# Antibody mutations against a Macrococcus glutaredoxin family protein

A cysteine at the head of a CTQC motif marked the site on the target, a glutaredoxin family protein from Macrococcus. All structures and binding outcomes here were computed, not measured.

Target: MTNKLPILFTTKSCTQCQALKAQLALNNIEVEIVDAEEHPIKAAEYEVGFKVPHLVAENGDRFIGGGEGMRYISEKLGGKR

Starting antibody Fv: VH: QVQLVQSGAEVKKPGSSVKVSCKASGGTSDYYIISWVRQAPGQGLEWMGWIFPAFGLTNYAQKFQGRVIITADESSNTAYMELNSLKSEDTAVYYCAKHDFYDYSYYDDDDSYENDIWGQGTMVTVSS VL: DIVLTQTPLSLPVSLGDQASISCRSSQSVVDDDDGTAFHWYLQKPGQSPKLLIYKVSNRVSGVPDRFSGSGSGTDFTLKISRVEAEDLGVYFCSQDVFLLGVTFGAGTKLELK

Numbering runs sequentially along each chain, and antibody residues are labelled heavy or light. Initially, heavy CDR-H3 lay across target T15, Q16 and F50 to V52, while CDR-H2 met the helix bearing target M70. Each round was built on, and compared with, the best design so far.

## Round 1: heavy W50N, D103E, S105N; light D31T

Together these mutations were predicted to improve binding and were kept. In CDR-H3, the longer heavy E103 formed a salt bridge with target K51. Heavy N50 lost the tryptophan's packing on target Q23, heavy N105 lost a backbone hydrogen bond to target V52, and light T31 grazed target K12. The pose shifted, further obscuring individual contributions.

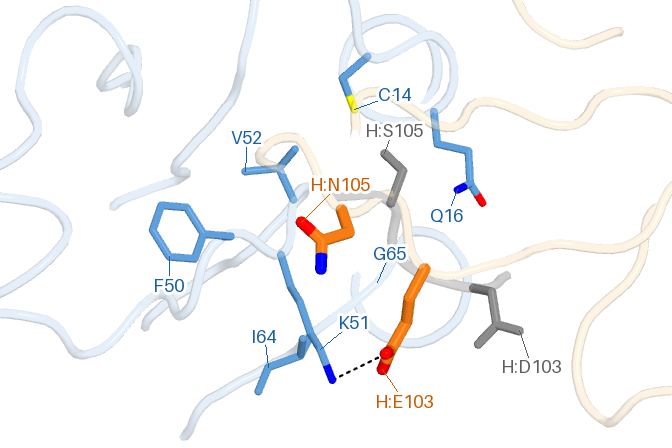
Heavy D103E and S105N near target F50, K51 and V52, with old side chains gray, new ones orange and target residues blue. The close-ups each come from a single predicted structure, whose polar contacts are dashed; the discussion ignores those that don't recur across predictions.

## Round 2: heavy Y31F, Y104D; light V97T

This set was predicted to impair binding. Lacking the hydroxyl, heavy F31 in CDR-H1 lost the hydrogen bond to target E68 and packed elsewhere as the pose moved. Heavy D104 gave up the tyrosine's contacts with target S13, C14 and V52, a plausible cost. Light T97 made no stable contact.

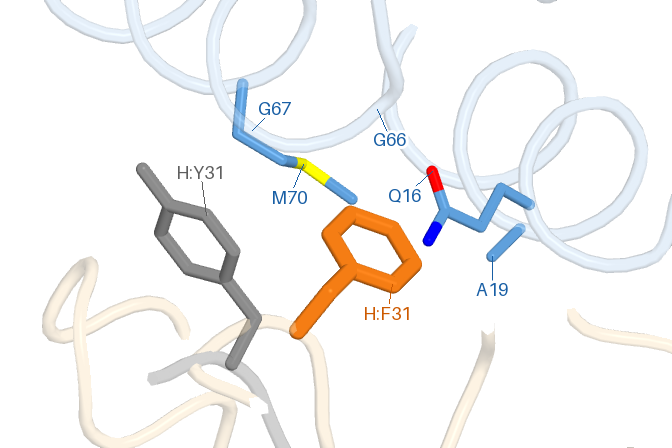
Heavy Y31F with target Q16, G66 and M70, the old binder overlaid on the new pose.

## Round 3: heavy F55Y; light F98G, L100P

Predicted binding was impaired. In CDR-H2, heavy Y55 retained target R71 and S74 but lost M70. In CDR-L3, light G98 and P100 shed their packing, which had included target A19. Reduced nonpolar contact may explain the result.

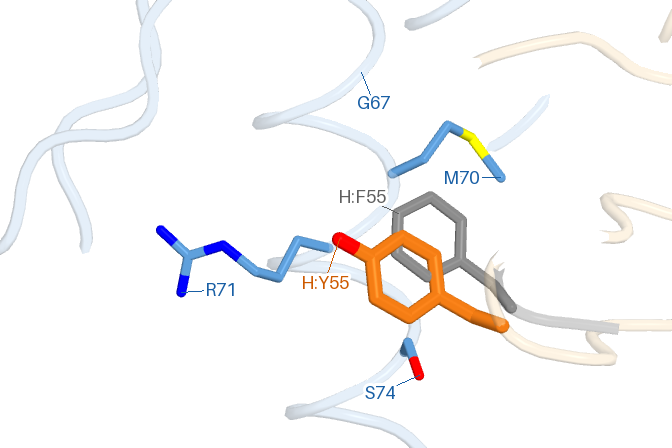
Heavy F55Y beside target M70, R71 and S74.

## Round 4: heavy S29F, N105S; light D32E, L100P

These mutations were also predicted to impair binding. Heavy S105 regained its backbone bond to target V52, but the pose shifted and heavy E103 lost its salt bridge. Heavy F29, light E32 and light P100 had no lasting contacts.

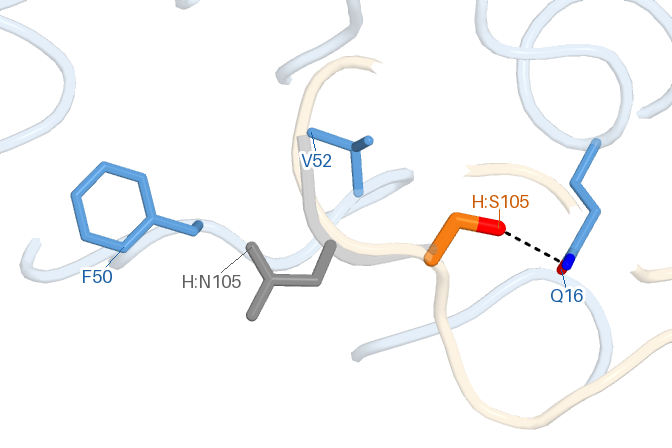
Heavy N105S near target Q16, F50 and V52.

## Round 5: heavy F55Y; light V97L

The pair was predicted to impair binding. Heavy Y55 preserved the phenylalanine's contacts, and light L97 added packing on target Q18 and A19. Heavy Y102 stopped packing on target Q16, but the contacts offered no clear explanation.

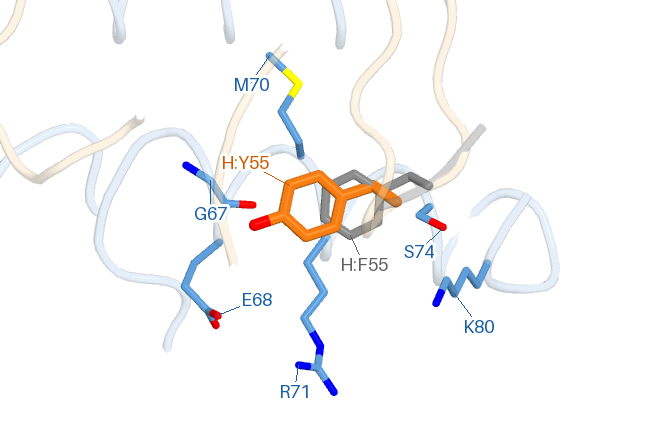
Heavy F55Y against target M70, R71 and S74.

## Round 6: light F98G, G101P

These CDR-L3 mutations were predicted to improve binding and were carried forward. Light G98 surrendered packing on target T15, Q16 and A19, and light P101 made no stable contact, while heavy N105 settled against target F50. Moving a glycine and adding a proline may have favored a better loop shape.

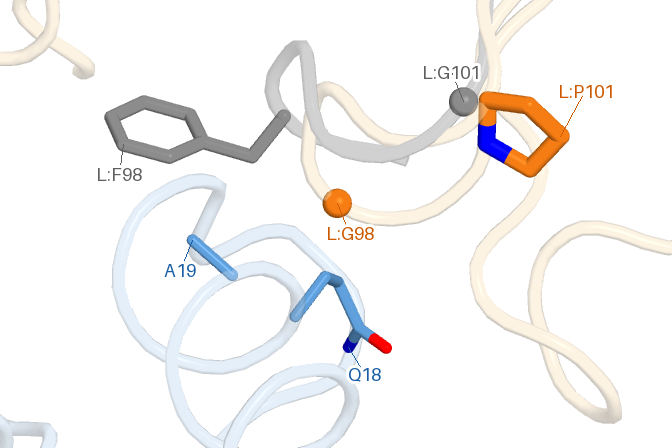
Light F98G and G101P with target Q18 and A19, the old binder overlaid on the new pose.

## Round 7: heavy Y102H, D109N

The prediction was for impaired binding. Heavy H102 kept the backbone hydrogen bond to target Q16. Neutral heavy N109 lost the aspartate's bond to target S13, and heavy D111 released target T15, suggesting weaker anchoring beside the cysteine.

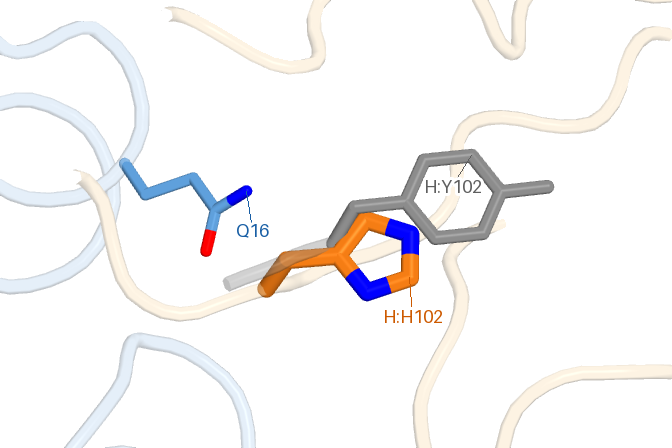
Heavy Y102H beside target Q16.

## Round 8: heavy Y102E, Y107A; light G35P

This combination was predicted to impair binding. Heavy E102 still bonded to target Q16 through its backbone, heavy A107 still touched target F50, and light P35 packed on target K12. However, heavy D111 and light K55 both lost hydrogen bonds to target T15, a possible cause.

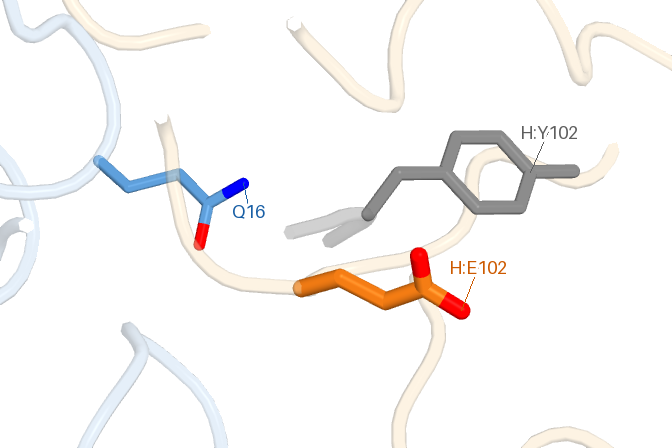
Heavy Y102E beside target Q16.

## Round 9: heavy F55Q; light G35L, L100P

These mutations were predicted to improve binding and were retained. Heavy Q55 still packed on target M70 and R71, and added hydrogen bonds to the target G67 backbone and, through its own backbone, to target S74. In CDR-L1, light L35 packed on target S13, T15 and Q18, where glycine had offered little. Light P100 rested on target L26. Any of these could have contributed.

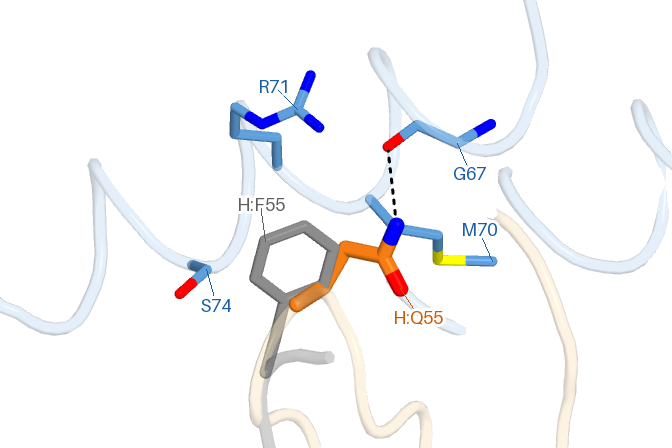
Heavy F55Q among target G67, M70, R71 and S74.

## Round 10: heavy Q55Y, Y104G

The pair was predicted to impair binding severely. Heavy Y55 packed on the helix without the glutamine's hydrogen bonds. Heavy G104 had no side chain to cover target C14 and V52, and may have loosened CDR-H3, since heavy Y106 also lost contacts.

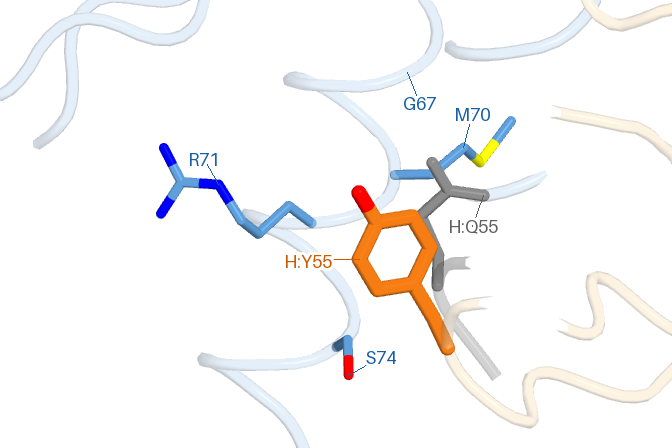
Heavy Q55Y among target G67, M70, R71 and S74.

## Round 11: heavy L57Y, E103K; light L35I

Binding was predicted to be greatly impaired, and no reliable pose emerged. Previously, heavy L57 had packed on target M70, I73 and S74, heavy E103 had paired with target K51, and light L35 had lain beside target T15. A bulkier ring or altered branching may have fitted poorly, but the cause remained unresolved.

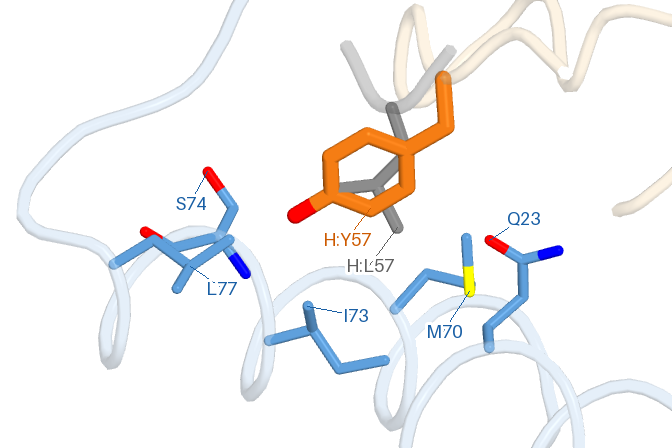
Heavy L57Y with target M70, I73 and S74.

## Round 12: heavy Y104E, N105S; light D32E

This set was predicted to impair binding. Heavy E104 made a backbone bond to target V52 but lost the ring's packing on target C14 and V52. Heavy S105 only brushed target F50, and light E32 made no stable contact. Backbone bonding apparently could not replace packing.

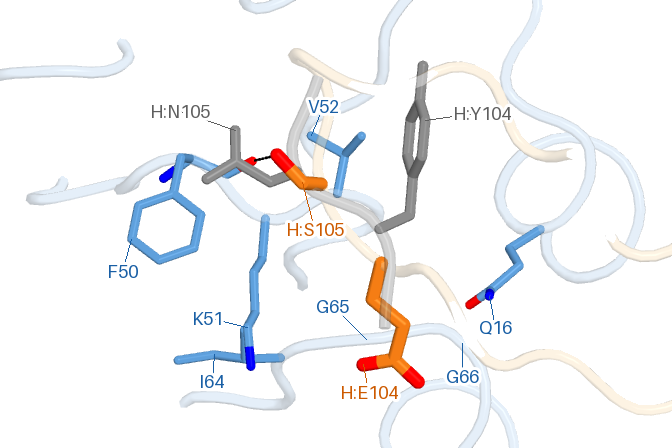
Heavy Y104E and N105S near target F50, K51 and V52.

## Round 13: heavy E103K

Alone, this charge reversal was predicted to improve binding and was kept. Heavy K103 abandoned the salt bridge with target K51 and lay loosely near target E68, whose negative charge may have suited it. Heavy Y104 moved onto target K51, and heavy N105 gained a backbone bond to target V52. Round 11's result therefore probably involved its other mutations.

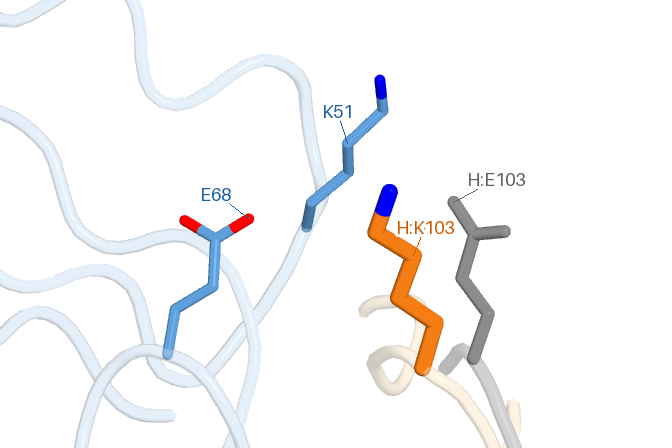
Heavy E103K with target K51 and E68.

## Round 14: heavy Y104L

This single mutation was predicted to impair binding. Leucine lost the tyrosine's packing on target K51, and neighboring heavy N105 lost its hold on target Q16 and V52. Hydrophobicity alone seemed insufficient without the ring's size and shape.

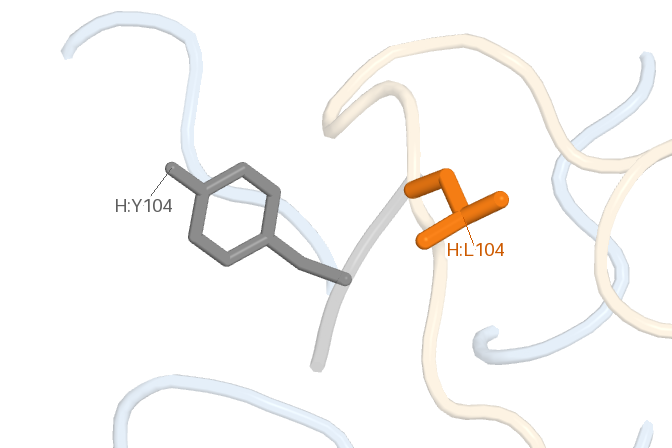
Heavy Y104L, the old binder overlaid on the new pose, with no target residue close enough to draw.

## Round 15: heavy N59S, F101L, D110Q

These mutations were predicted to impair binding sharply. The shorter heavy S59 lost a hydrogen bond to target Q23, and heavy L101 only grazed target Q16, where phenylalanine had packed. Heavy Q110 forfeited the aspartate's packing on target C14 and hydrogen bonds to target T15. A short carboxylate probably suited this helix start, where backbone amides are exposed.

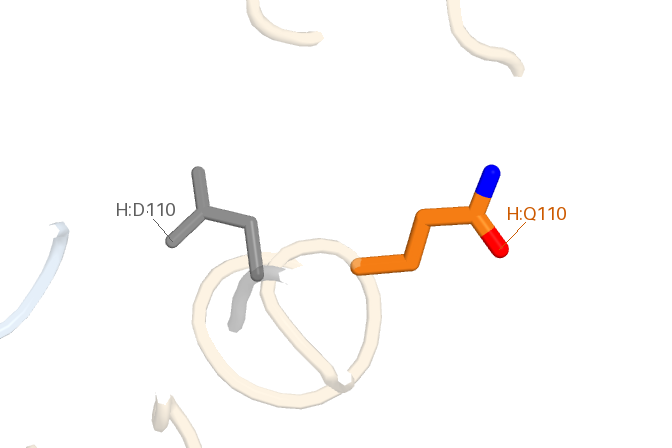
Heavy D110Q, the old binder overlaid on the new pose, with no target residue close enough to draw.

## Round 16: heavy D110E; light D33S

The pair was predicted to impair binding. Heavy E110 kept the charge yet lost the contacts with target C14 and T15, suggesting that length mattered. Light S33 traded a salt bridge with target K21 for a hydrogen bond and lost its backbone bond to target S13.

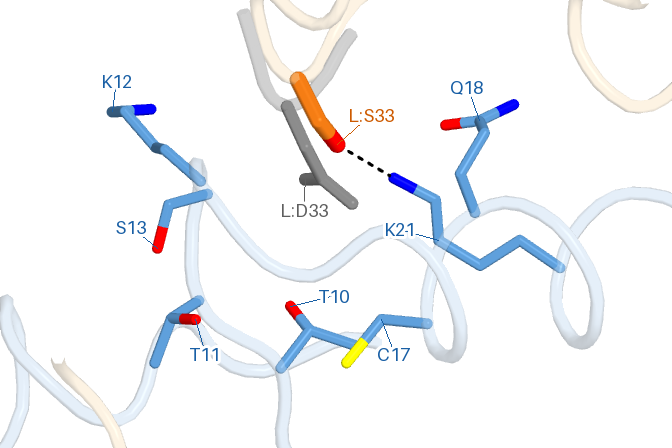
Light D33S near target K12, S13 and K21.

## Round 17: heavy F101R; light D33N, K55R

Predicted binding was heavily impaired, with no dependable pose. The mutations removed the ring on target Q16, neutralized the partner of target K21 and replaced the lysine bonded to target T15. Added positive charge near a lysine-rich surface may have contributed.

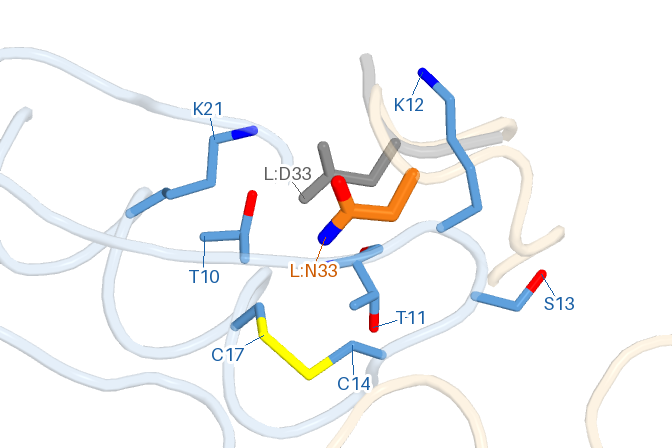
Light D33N with target S13 and K21, the variant overlaid on the earlier design's pose.

## Final design and target preferences

The best design came from round 13 and was predicted to bind far better than the start, with a confidently modelled interface. It carried heavy W50N, F55Q, D103K and S105N, and light D31T, G35L, F98G, L100P and G101P.

Final antibody Fv: VH: QVQLVQSGAEVKKPGSSVKVSCKASGGTSDYYIISWVRQAPGQGLEWMGNIFPAQGLTNYAQKFQGRVIITADESSNTAYMELNSLKSEDTAVYYCAKHDFYKYNYYDDDDSYENDIWGQGTMVTVSS VL: DIVLTQTPLSLPVSLGDQASISCRSSQSVVTDDDLTAFHWYLQKPGQSPKLLIYKVSNRVSGVPDRFSGSGSGTDFTLKISRVEAEDLGVYFCSQDVGLPPVTFGAGTKLELK

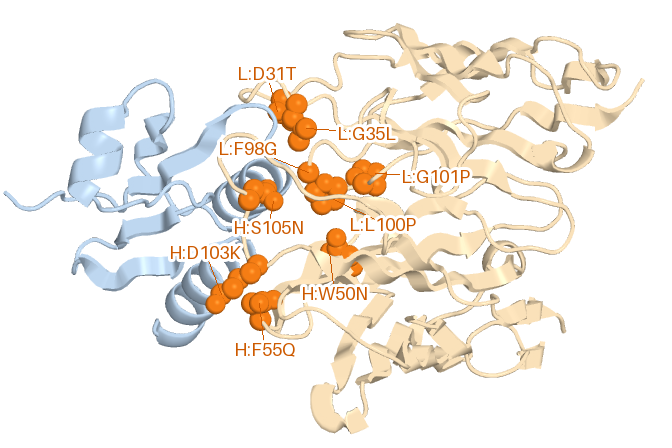
The final complex, with the target pale blue, the binder pale orange and side chains differing from the start as orange spheres.

The predictions favored short acidic side chains around the cysteine motif, with heavy D110 on target T15 and light D33 on target K21. They favored aromatics in CDR-H3: heavy F101 on target Q16, heavy Y104 on target K51, and heavy Y107 around target F50. On the target M70 helix, heavy Q55 supplied hydrogen bonds and heavy L57 nonpolar packing, while light L35 covered target S13 and Q18.

Only two preferences were isolated: lysine over glutamate at heavy 103, and tyrosine over leucine at heavy 104. The combined rounds also argued against other replacements of heavy Y104, tyrosine at heavy 55, lengthening heavy D110 and neutralizing light D33.